Interviewer: The target is a DUF357 domain-containing protein from a Candidatus Bathyarchaeota archaeon: MKKCKDKAEAYIKKIESVFIKVKFKDSRKEVNEIFDYAKRYWLDAKYFFNEKDFASALACISYAEGILDALRLLNLIEFNWE

The starting antibody Fv, numbered sequentially along each chain, is: VH: QVQLLESGAELARPGASVKLSCKASGYFLFLARMQWVRQRPGQGLEWIGAIRLRNGKTRYSQKFKGKATLTADTSSSTASMQLSSLASEDSAVYYCARAPAMMDYWGQGTSVTVSS VL: DIQMTQSPSSLSASLGGKVTITCKANQDISNVLAWYQHKPGKGPRLLIYYADFLQSGISSRFSGSGSGRDYSFSISNLEPEDAATYYCLQNKNQPETFGGGTKLEIK

Predicted complex (target, then binder):
């Protein structure tokens, strides 16, 4: 429980920095829409975190990370994990 | 592409119940919630409640506890709202909307008219 | 419950102009605020979320700003289809709550 909370909180902060630093390598509408889903899941992670549902918070933020990392690995967006 | 299709207009007598449905098509979103909002004539939008589509967990505005009951059927991607003990004040347009975070996809609205 | 005070309640503006609508929460909502456009006979349309994130597919003529308890929404270069009622929504805490709405008329 405490580990889920701490991990969710840390990952939420990590993902927020991506939204500031990201550079789009592809201008297609679909790329922007998929990136927008990552923002949505980041927001829902914060929602579940505020509800003290830390398992759902961690699940949502991990999903957002997966979306962002897939886009990065396909060279559709650019950022560095920090 | 996400599309939400709401059931048709309802005419009901005071004291009756109605069940409104909202069927989602297109992308299925992880941990998605279906939310319900109403607008009474000449009034603004009011949040009713939300249901998690995967496990049926619900949240309600206090105003609608005992009035609205939310259910979901994941096999058909359909969420439903039952309104009970209808009164004239329940005449409104009822919208379903999908999250994950924001209500970004909305149904067209279902009109409910309660008249004697 | 978080209460949202939206102003003005109605507004008239000319084509090509700019309008600004405000919402004030009775407590901090940490940018967890969205702006919606609503026309009769249609479902509301999401324009802005998280105070200033533009929804995909929405014109950059729409913008949002603010923080804490105080938020603003603007439409620039007004077009005839912008005639609608606009709502803010906080979804930081349940119950989620809408502002009272602003009816925009285009002259």
């Amino acid at each position: 429980m405490k580990k889920c909370k701490d991990k969710a909180e840390a990952y939420i902060k990590k993902i927020e920095s991506v939204f500031i630093k990201v550079k789009f390598k592809d201008s297609r509408k679909e790329v922007n829409e998929i990136f927008d889903y990552a923002k949505r899941y980041w927001l829902d992670a914060k929602y579940f975190f505020n509800e003290k549902d830390f398992a759902s918070a961690l699940a949502c933020i991990s999903y957002a990370e997966g979306i962002l990392d897939a886009l990065r690995l396909l060279n559709l967006i650019e950022f560095n994990w920090e | 592409q996400v599309q939400l299709l709401e059931s048709g207009a309802e005419l009901a007598r005071p004291g009756a119940s109605v069940k409104l449905s909202c069927k989602a098509s297109g992308y299925f979103l992880f941990l998605a919630r279906m939310q319900w909002v109403r607008q009474r004539p000449g009034q603004g939008l009011e949040w009713i409640g939300a249901i998690r589509l995967r496990n049926g967990k619900t949240r309600y505005s206090q105003k609608f506890k005992g009035k609205a009951t939310l259910t979901a059927d994941t096999s058909s991607s359909t969420a439903s709202m039952q309104l009970s003990s209808l009164a004239s004040e329940d005449s409104a347009v009822y919208y379903c909307a999908r999250a994950p975070a924001m209500m970004d996809y909305w149904g067209q609205g279902t009109s409910v008219t309660v008249s004697s | 419950d978080i209460q949202m005070t939206q102003s003005p309640s109605s507004l008239s503006a000319s084509l090509g102009g700019k309008v600004t609508i405000t919402c004030k929460a009775n407590q901090d909502i940490s940018n967890v605020l969205a702006w919606y456009q609503h026309k009769p006979g249609k479902g509301p349309r999401l324009l802005i979320y998280y105070a200033d994130f533009l929804q995909s597919g929405i014109s950059s003529r729409f913008s949002g700003s603010g923080s804490g308890r105080d938020y603003s929404f603007s439409i620039s270069n007004l077009e005839p289809e912008d005639a609608a009622t606009y709502y803010c929504l906080q979804n930081k805490n349940q119950p989620e709550t809408f502002g009272g709405g602003t009816k925009l008329e285009i002259k």

How does it sit?

Designer: Against a largely helical face. VH loops cover target Tyr37, Tyr41 and Phe48 and form salt bridges with Arg40, Asp44, Glu51 and Asp53. VL lies over target Lys39, Trp42, Leu43 and Tyr47. Every structure and change in binding here is computed, not measured.

Interviewer: VH R33S replaces an arginine that pairs with target Asp44 and hydrogen-bonds and packs with Tyr47. Is the predicted association less stable?

Designer: No, about the same, so the parent stays. Ser33 makes no lasting contact, but VH Leu29 and Leu31 gain packing, which may compensate.

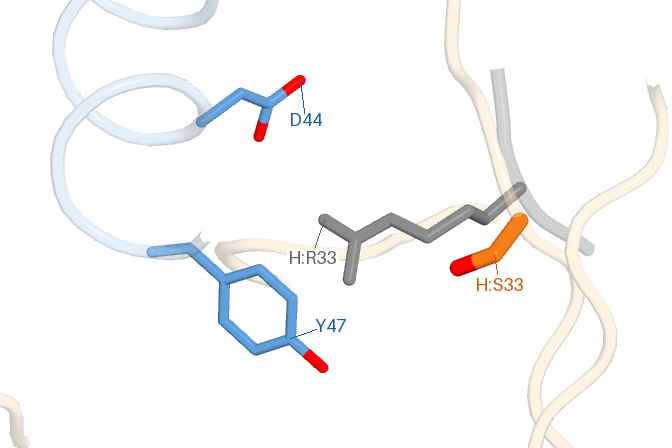
VH R33S beside target Asp44 and Tyr47, with the old side chain gray, the new orange and target residues blue. In every panel, a dashed line is a polar contact in that particular model; some don't hold up in repeat predictions, and the text doesn't count them.

Interviewer: Take VH P100F with VL Q94Y. The proline touches target Tyr41 and Asp44; the glutamine hydrogen-bonds to Tyr47. How would you categorise this variant?

Designer: Affinity-enhancing in the prediction, making it the parent. Phe100 packs against target Tyr37, Arg40 and Tyr41, its backbone bonding to Arg40. Tyr94 keeps the Tyr47 bond and reaches Glu51. Either ring could help by covering more surface.

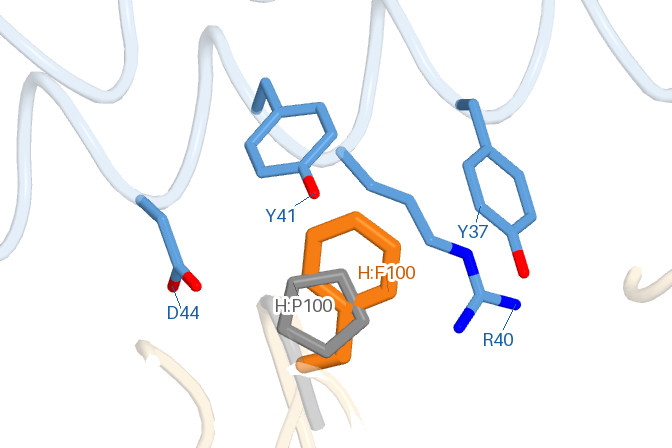
VH P100F with target Tyr37, Arg40, Tyr41 and Asp44.

Interviewer: Next come VH M102V, where methionine grazes target Arg40, and VL F53W, where phenylalanine rests on Lys39. Improvement or regression?

Designer: A predicted improvement, and both carry forward. Val102 still only grazes, while Trp53 spreads across target Lys39, Trp42 and Leu43. The broader ring is a plausible cause, though it isn't tested alone.

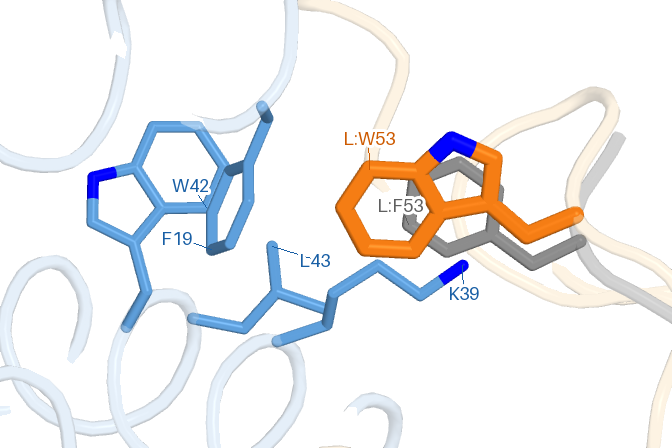
VL F53W with target Phe19, Lys39, Trp42 and Leu43.

Interviewer: VH L31F changes a CDR-H1 leucine lying against target Phe48. Is binding up, down or flat?

Designer: Up, as modelled, giving a new parent. Phe31 keeps target Phe48 and adds Ser56, Ala59 and Cys60. Those small side chains probably leave room that the ring fills.

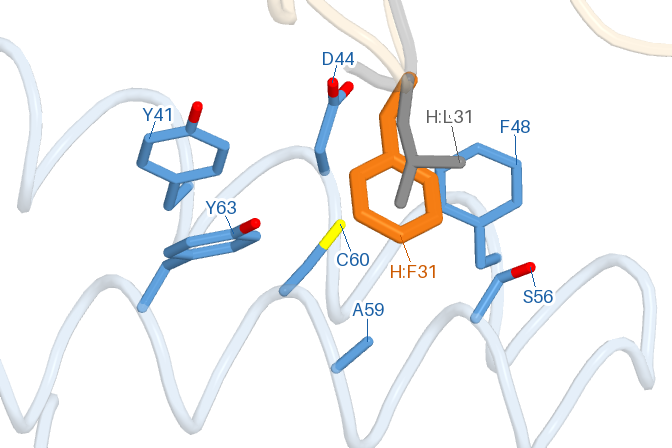
VH L31F with target Phe48, Ser56, Ala59, Cys60 and neighbours.

Interviewer: VH R33L replaces the partner of target Asp44 and Tyr47, while VL S56E changes a serine brushing Glu33. How does this variant bind?

Designer: Far more weakly than the parent, by prediction. Leu33 loses those contacts, and Glu56 lies against target Lys29 and Glu33. Since losing Arg33 is tolerated in the starting design, adjacent negative charges or leucine itself may matter.

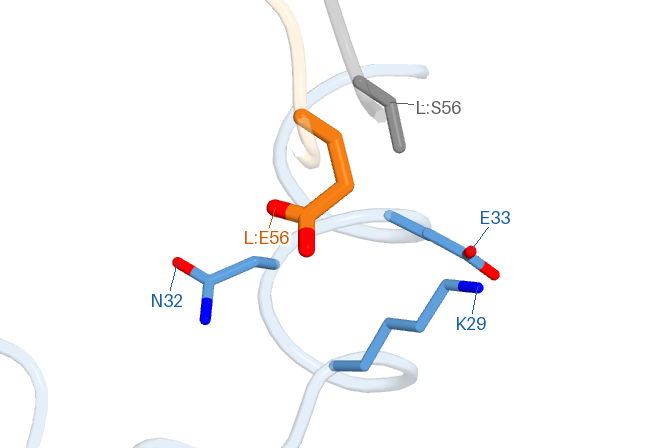
VL S56E with target Lys29, Asn32 and Glu33.

Interviewer: Consider VH F31G, F100I and A101Y with VL Y49D. The phenylalanines cover the target's Phe48 and Tyr37 patches. Ala101 and Tyr49 both touch target Arg40 and Leu43, and Tyr49 hydrogen-bonds to Asp36 and Arg40. Is binding unaffected?

Designer: No, predicted binding drops sharply. The pose shifts, and Gly31 and Asp49 scarcely reach the target, although Ile100 and Tyr101 still pack. Lost aromatic surface probably contributes.

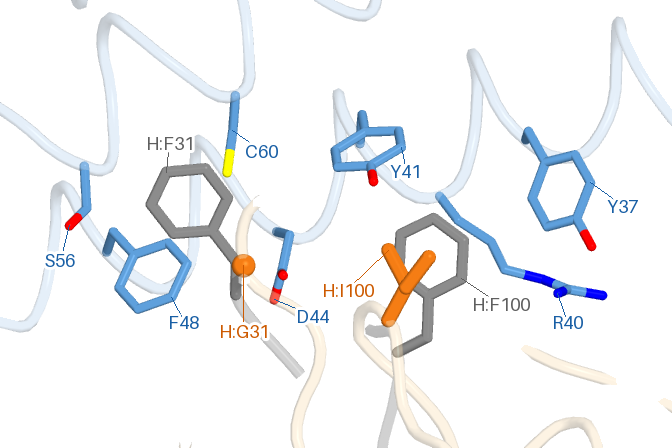
VH F100I and F31G with target residues including Tyr37, Tyr41, Phe48 and Cys60.

Interviewer: VH F31I alters the ring by target Phe48, and VH D104L the aspartate paired with Arg40. Is association less stable?

Designer: Yes, in the model. Ile31 touches target Tyr41 and Phe48 but gives up Ser56, Ala59 and Cys60. Leu104 packs on Arg40 without a salt bridge. Either loss could be responsible.

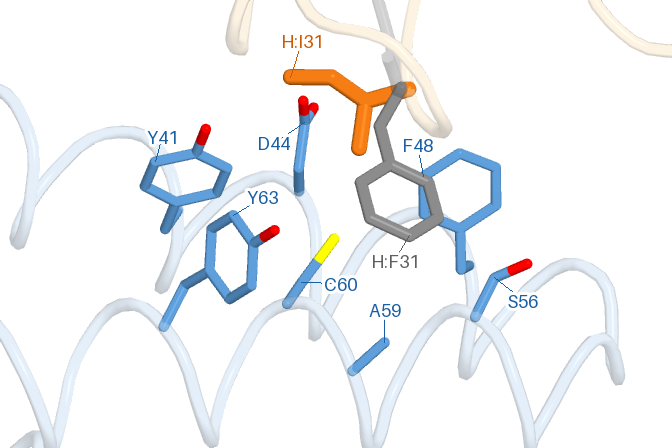
VH F31I with target Tyr41, Phe48, Cys60 and neighbours.

Interviewer: Now VH R33S and D104Q with VL Y50R and Y94F. The VH residues pair with target Asp44 and Arg40. Tyr50 packs on target Trp42 and Leu43 and bonds to Lys46; Tyr94 bonds to Tyr47. Which category?

Designer: Strongly affinity-reducing, as computed. No reliable binding arrangement emerges, so contacts cannot explain it. Removing several polar anchors together may be too much.

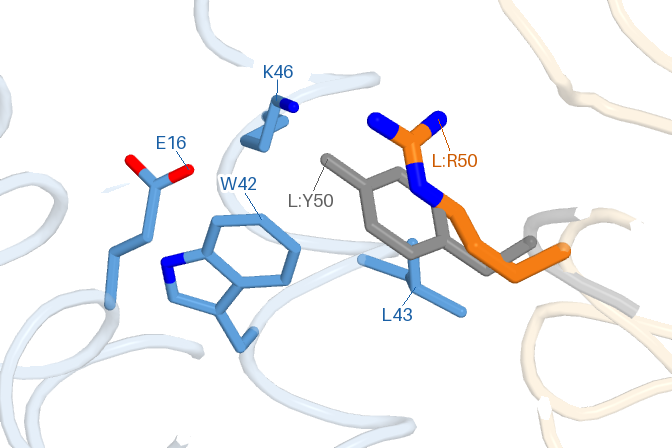
VL Y50R with target Glu16, Trp42, Leu43 and Lys46.

Interviewer: VH F100L alone swaps the ring against target Tyr37, Arg40 and Tyr41. Does it improve on the parent?

Designer: No, it is a predicted regression. Leu100 keeps the same partners and backbone bond, so those don't explain it. A flat ring may fit the tyrosines and arginine better.

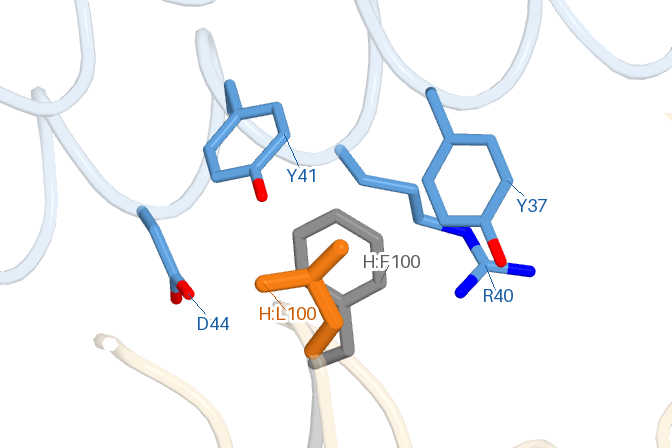
VH F100L with target Tyr37, Arg40, Tyr41 and Asp44.

Interviewer: VL D52S changes a CDR-L2 aspartate with no persistent target contact. Which way does binding move?

Designer: The prediction is flat, and the parent stays. Serine makes no steady contact either, probably explaining the indifference.

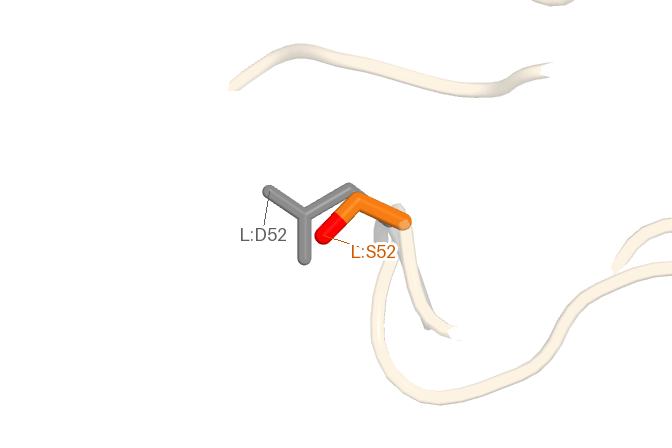
VL D52S, with no target residue near enough to draw.

Interviewer: VH F31I and F100L together replace the rings by target Phe48 and Tyr37. How does that compare?

Designer: It is expected to bind more weakly. Leu100 retains its partners, while Ile31 packs only on target Tyr41 and Cys60. This again suggests that branched aliphatic side chains substitute poorly for these rings.

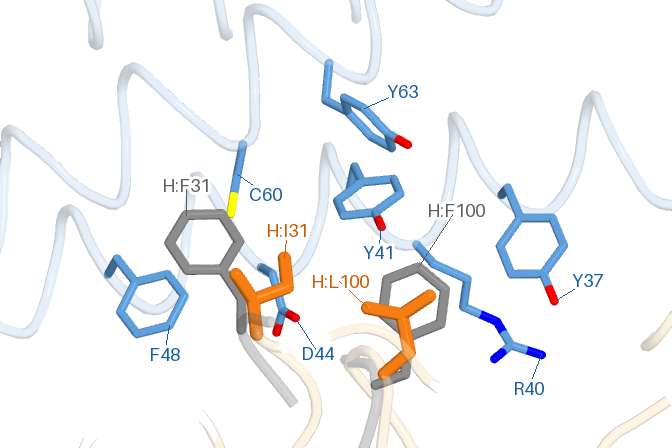
VH F31I and F100L with target Tyr37, Tyr41, Phe48, Cys60 and neighbours.

Interviewer: VH F100M changes the ring over target Tyr37, Arg40 and Tyr41, and VL Y94L the tyrosine against Tyr47 and Glu51. Would binding stay the same?

Designer: No, modelled binding falls. Met100 keeps its partners, but Leu94 loses the hydrogen bond and hardly reaches either residue. Both substitutions could cost something.

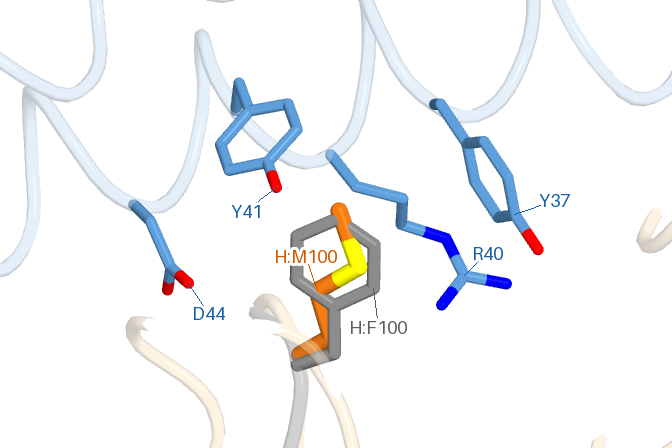
VH F100M with target Tyr37, Arg40, Tyr41 and Asp44.

Interviewer: Take VH R59M with VL Y49P, S56G and K92E. Arg59 pairs with target Glu51, and framework Tyr49 contacts Asp36, Arg40 and Leu43. Ser56 and Lys92 skim target Glu33 and Asn50, respectively. Is association destabilised?

Designer: Yes, greatly, in the prediction. Met59 merely packs, Pro49 just grazes target Asp36, and Gly56 loses touch. VL Tyr50 also loses its bond to target Lys46. These losses apparently outweigh Glu92's new backbone bond to target Asn50.

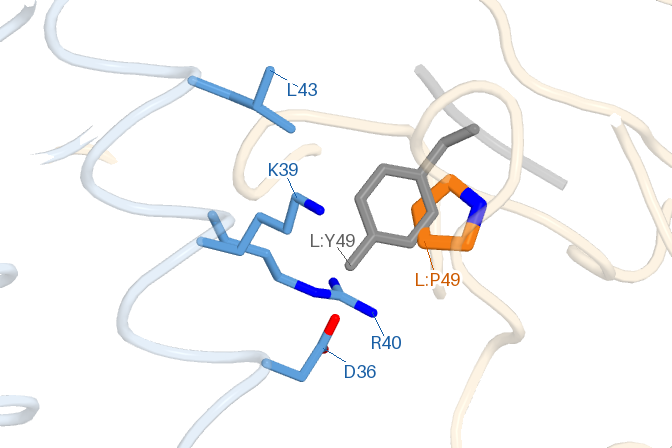
VL Y49P with target Asp36, Lys39, Arg40 and Leu43.

Interviewer: What about VH R54F and A101G with VL V32H and E96Y? Only Ala101 has steady contacts, packing on target Arg40 and Leu43 and bonding to Asp44 through its backbone. How do you classify it?

Designer: As predicted to enhance affinity, so it becomes the parent. His32 hydrogen-bonds to target Lys46, and Gly101 keeps only the backbone bond. Tyr96 brushes target Tyr47, while Phe54 makes no steady contact. The new bond may help, but no mutation is isolated.

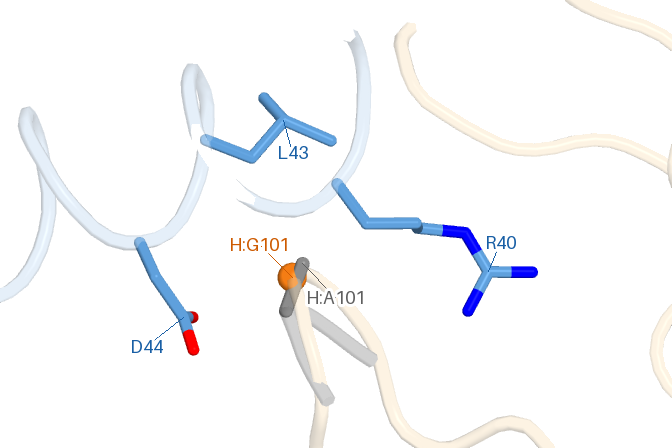
VH A101G with target Arg40, Leu43 and Asp44.

Interviewer: VH F100Y adds a hydroxyl to the ring by target Tyr37, and VL Y50H replaces the tyrosine touching Trp42, Leu43 and Lys46. Better or worse?

Designer: A computed regression. Tyr100 gains a bond to target Tyr37's backbone, while His50 keeps its packing but loses the Lys46 bond. That loss may dominate, or the hydroxyl may fit poorly.

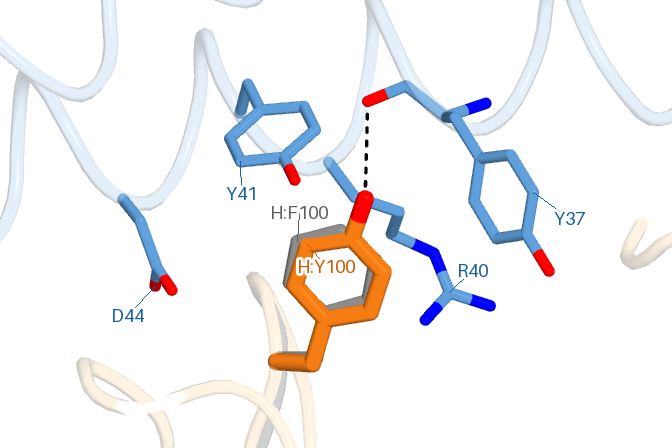
VH F100Y with target Tyr37, Arg40, Tyr41 and Asp44.

Interviewer: VH D104E lengthens the acid paired with target Arg40, and VL S56N changes a serine skimming Glu33 and Asp36. Up, down or flat?

Designer: Flat, by prediction, so neither is kept. Glu104 preserves the salt bridge, suggesting either acid serves. Asn56 bonds to target Asp36 without evident benefit.

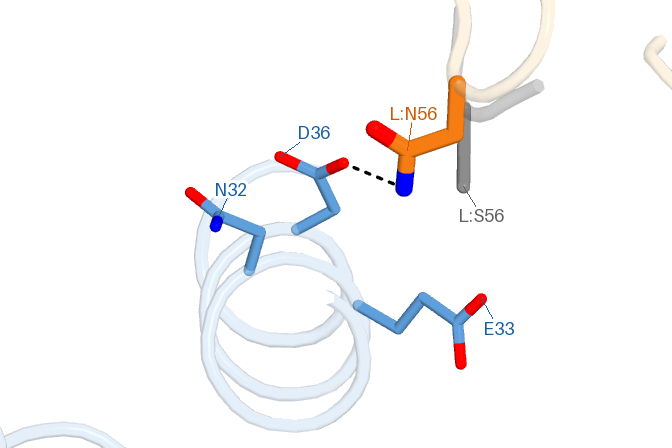
VL S56N with target Asn32, Glu33 and Asp36.

Interviewer: Which design is best overall?

Designer: The one carrying VH L31F, R54F, P100F, A101G and M102V with VL V32H, F53W, Q94Y and E96Y. It has a confidently modelled interface and is predicted to bind far better than the start: VH: QVQLLESGAELARPGASVKLSCKASGYFLFFARMQWVRQRPGQGLEWIGAIRLFNGKTRYSQKFKGKATLTADTSSSTASMQLSSLASEDSAVYYCARAFGVMDYWGQGTSVTVSS VL: DIQMTQSPSSLSASLGGKVTITCKANQDISNHLAWYQHKPGKGPRLLIYYADWLQSGISSRFSGSGSGRDYSFSISNLEPEDAATYYCLQNKNYPYTFGGGTKLEIK

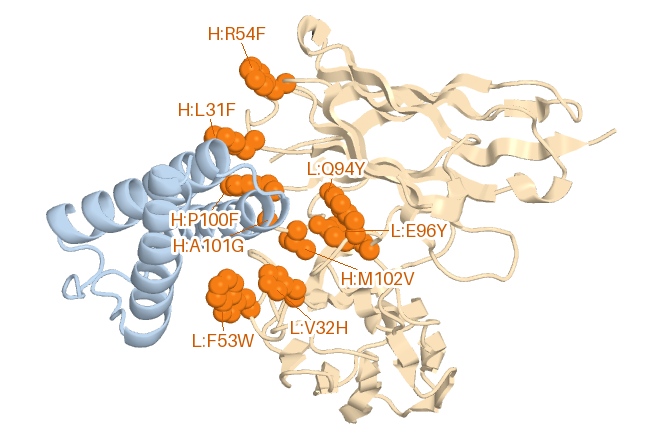
The final complex, with target pale blue, binder pale orange and changed side chains as orange spheres.

Interviewer: What does this target want from a binder?

Designer: The predictions favor aromatic rings on its helical face. The clearest cases are phenylalanine at VH 31, by target Phe48, Ala59 and Cys60, and at VH 100, over Tyr37, Arg40 and Tyr41. With less direct evidence, they favor VL Trp53, Tyr49 and Tyr50 around target Leu43, and VL Tyr94 against Tyr47.

Polar partners accompany these rings: an acid at VH 104 for target Arg40, VH arginines for Asp44, Glu51 and Asp53, and VL His32 and Tyr50 for Lys46. VH Arg33 is replaceable, at least at the start. The predictions argue against trading the rings for aliphatic or tiny side chains, removing several polar partners together and, tentatively, placing an acid beside target Glu33.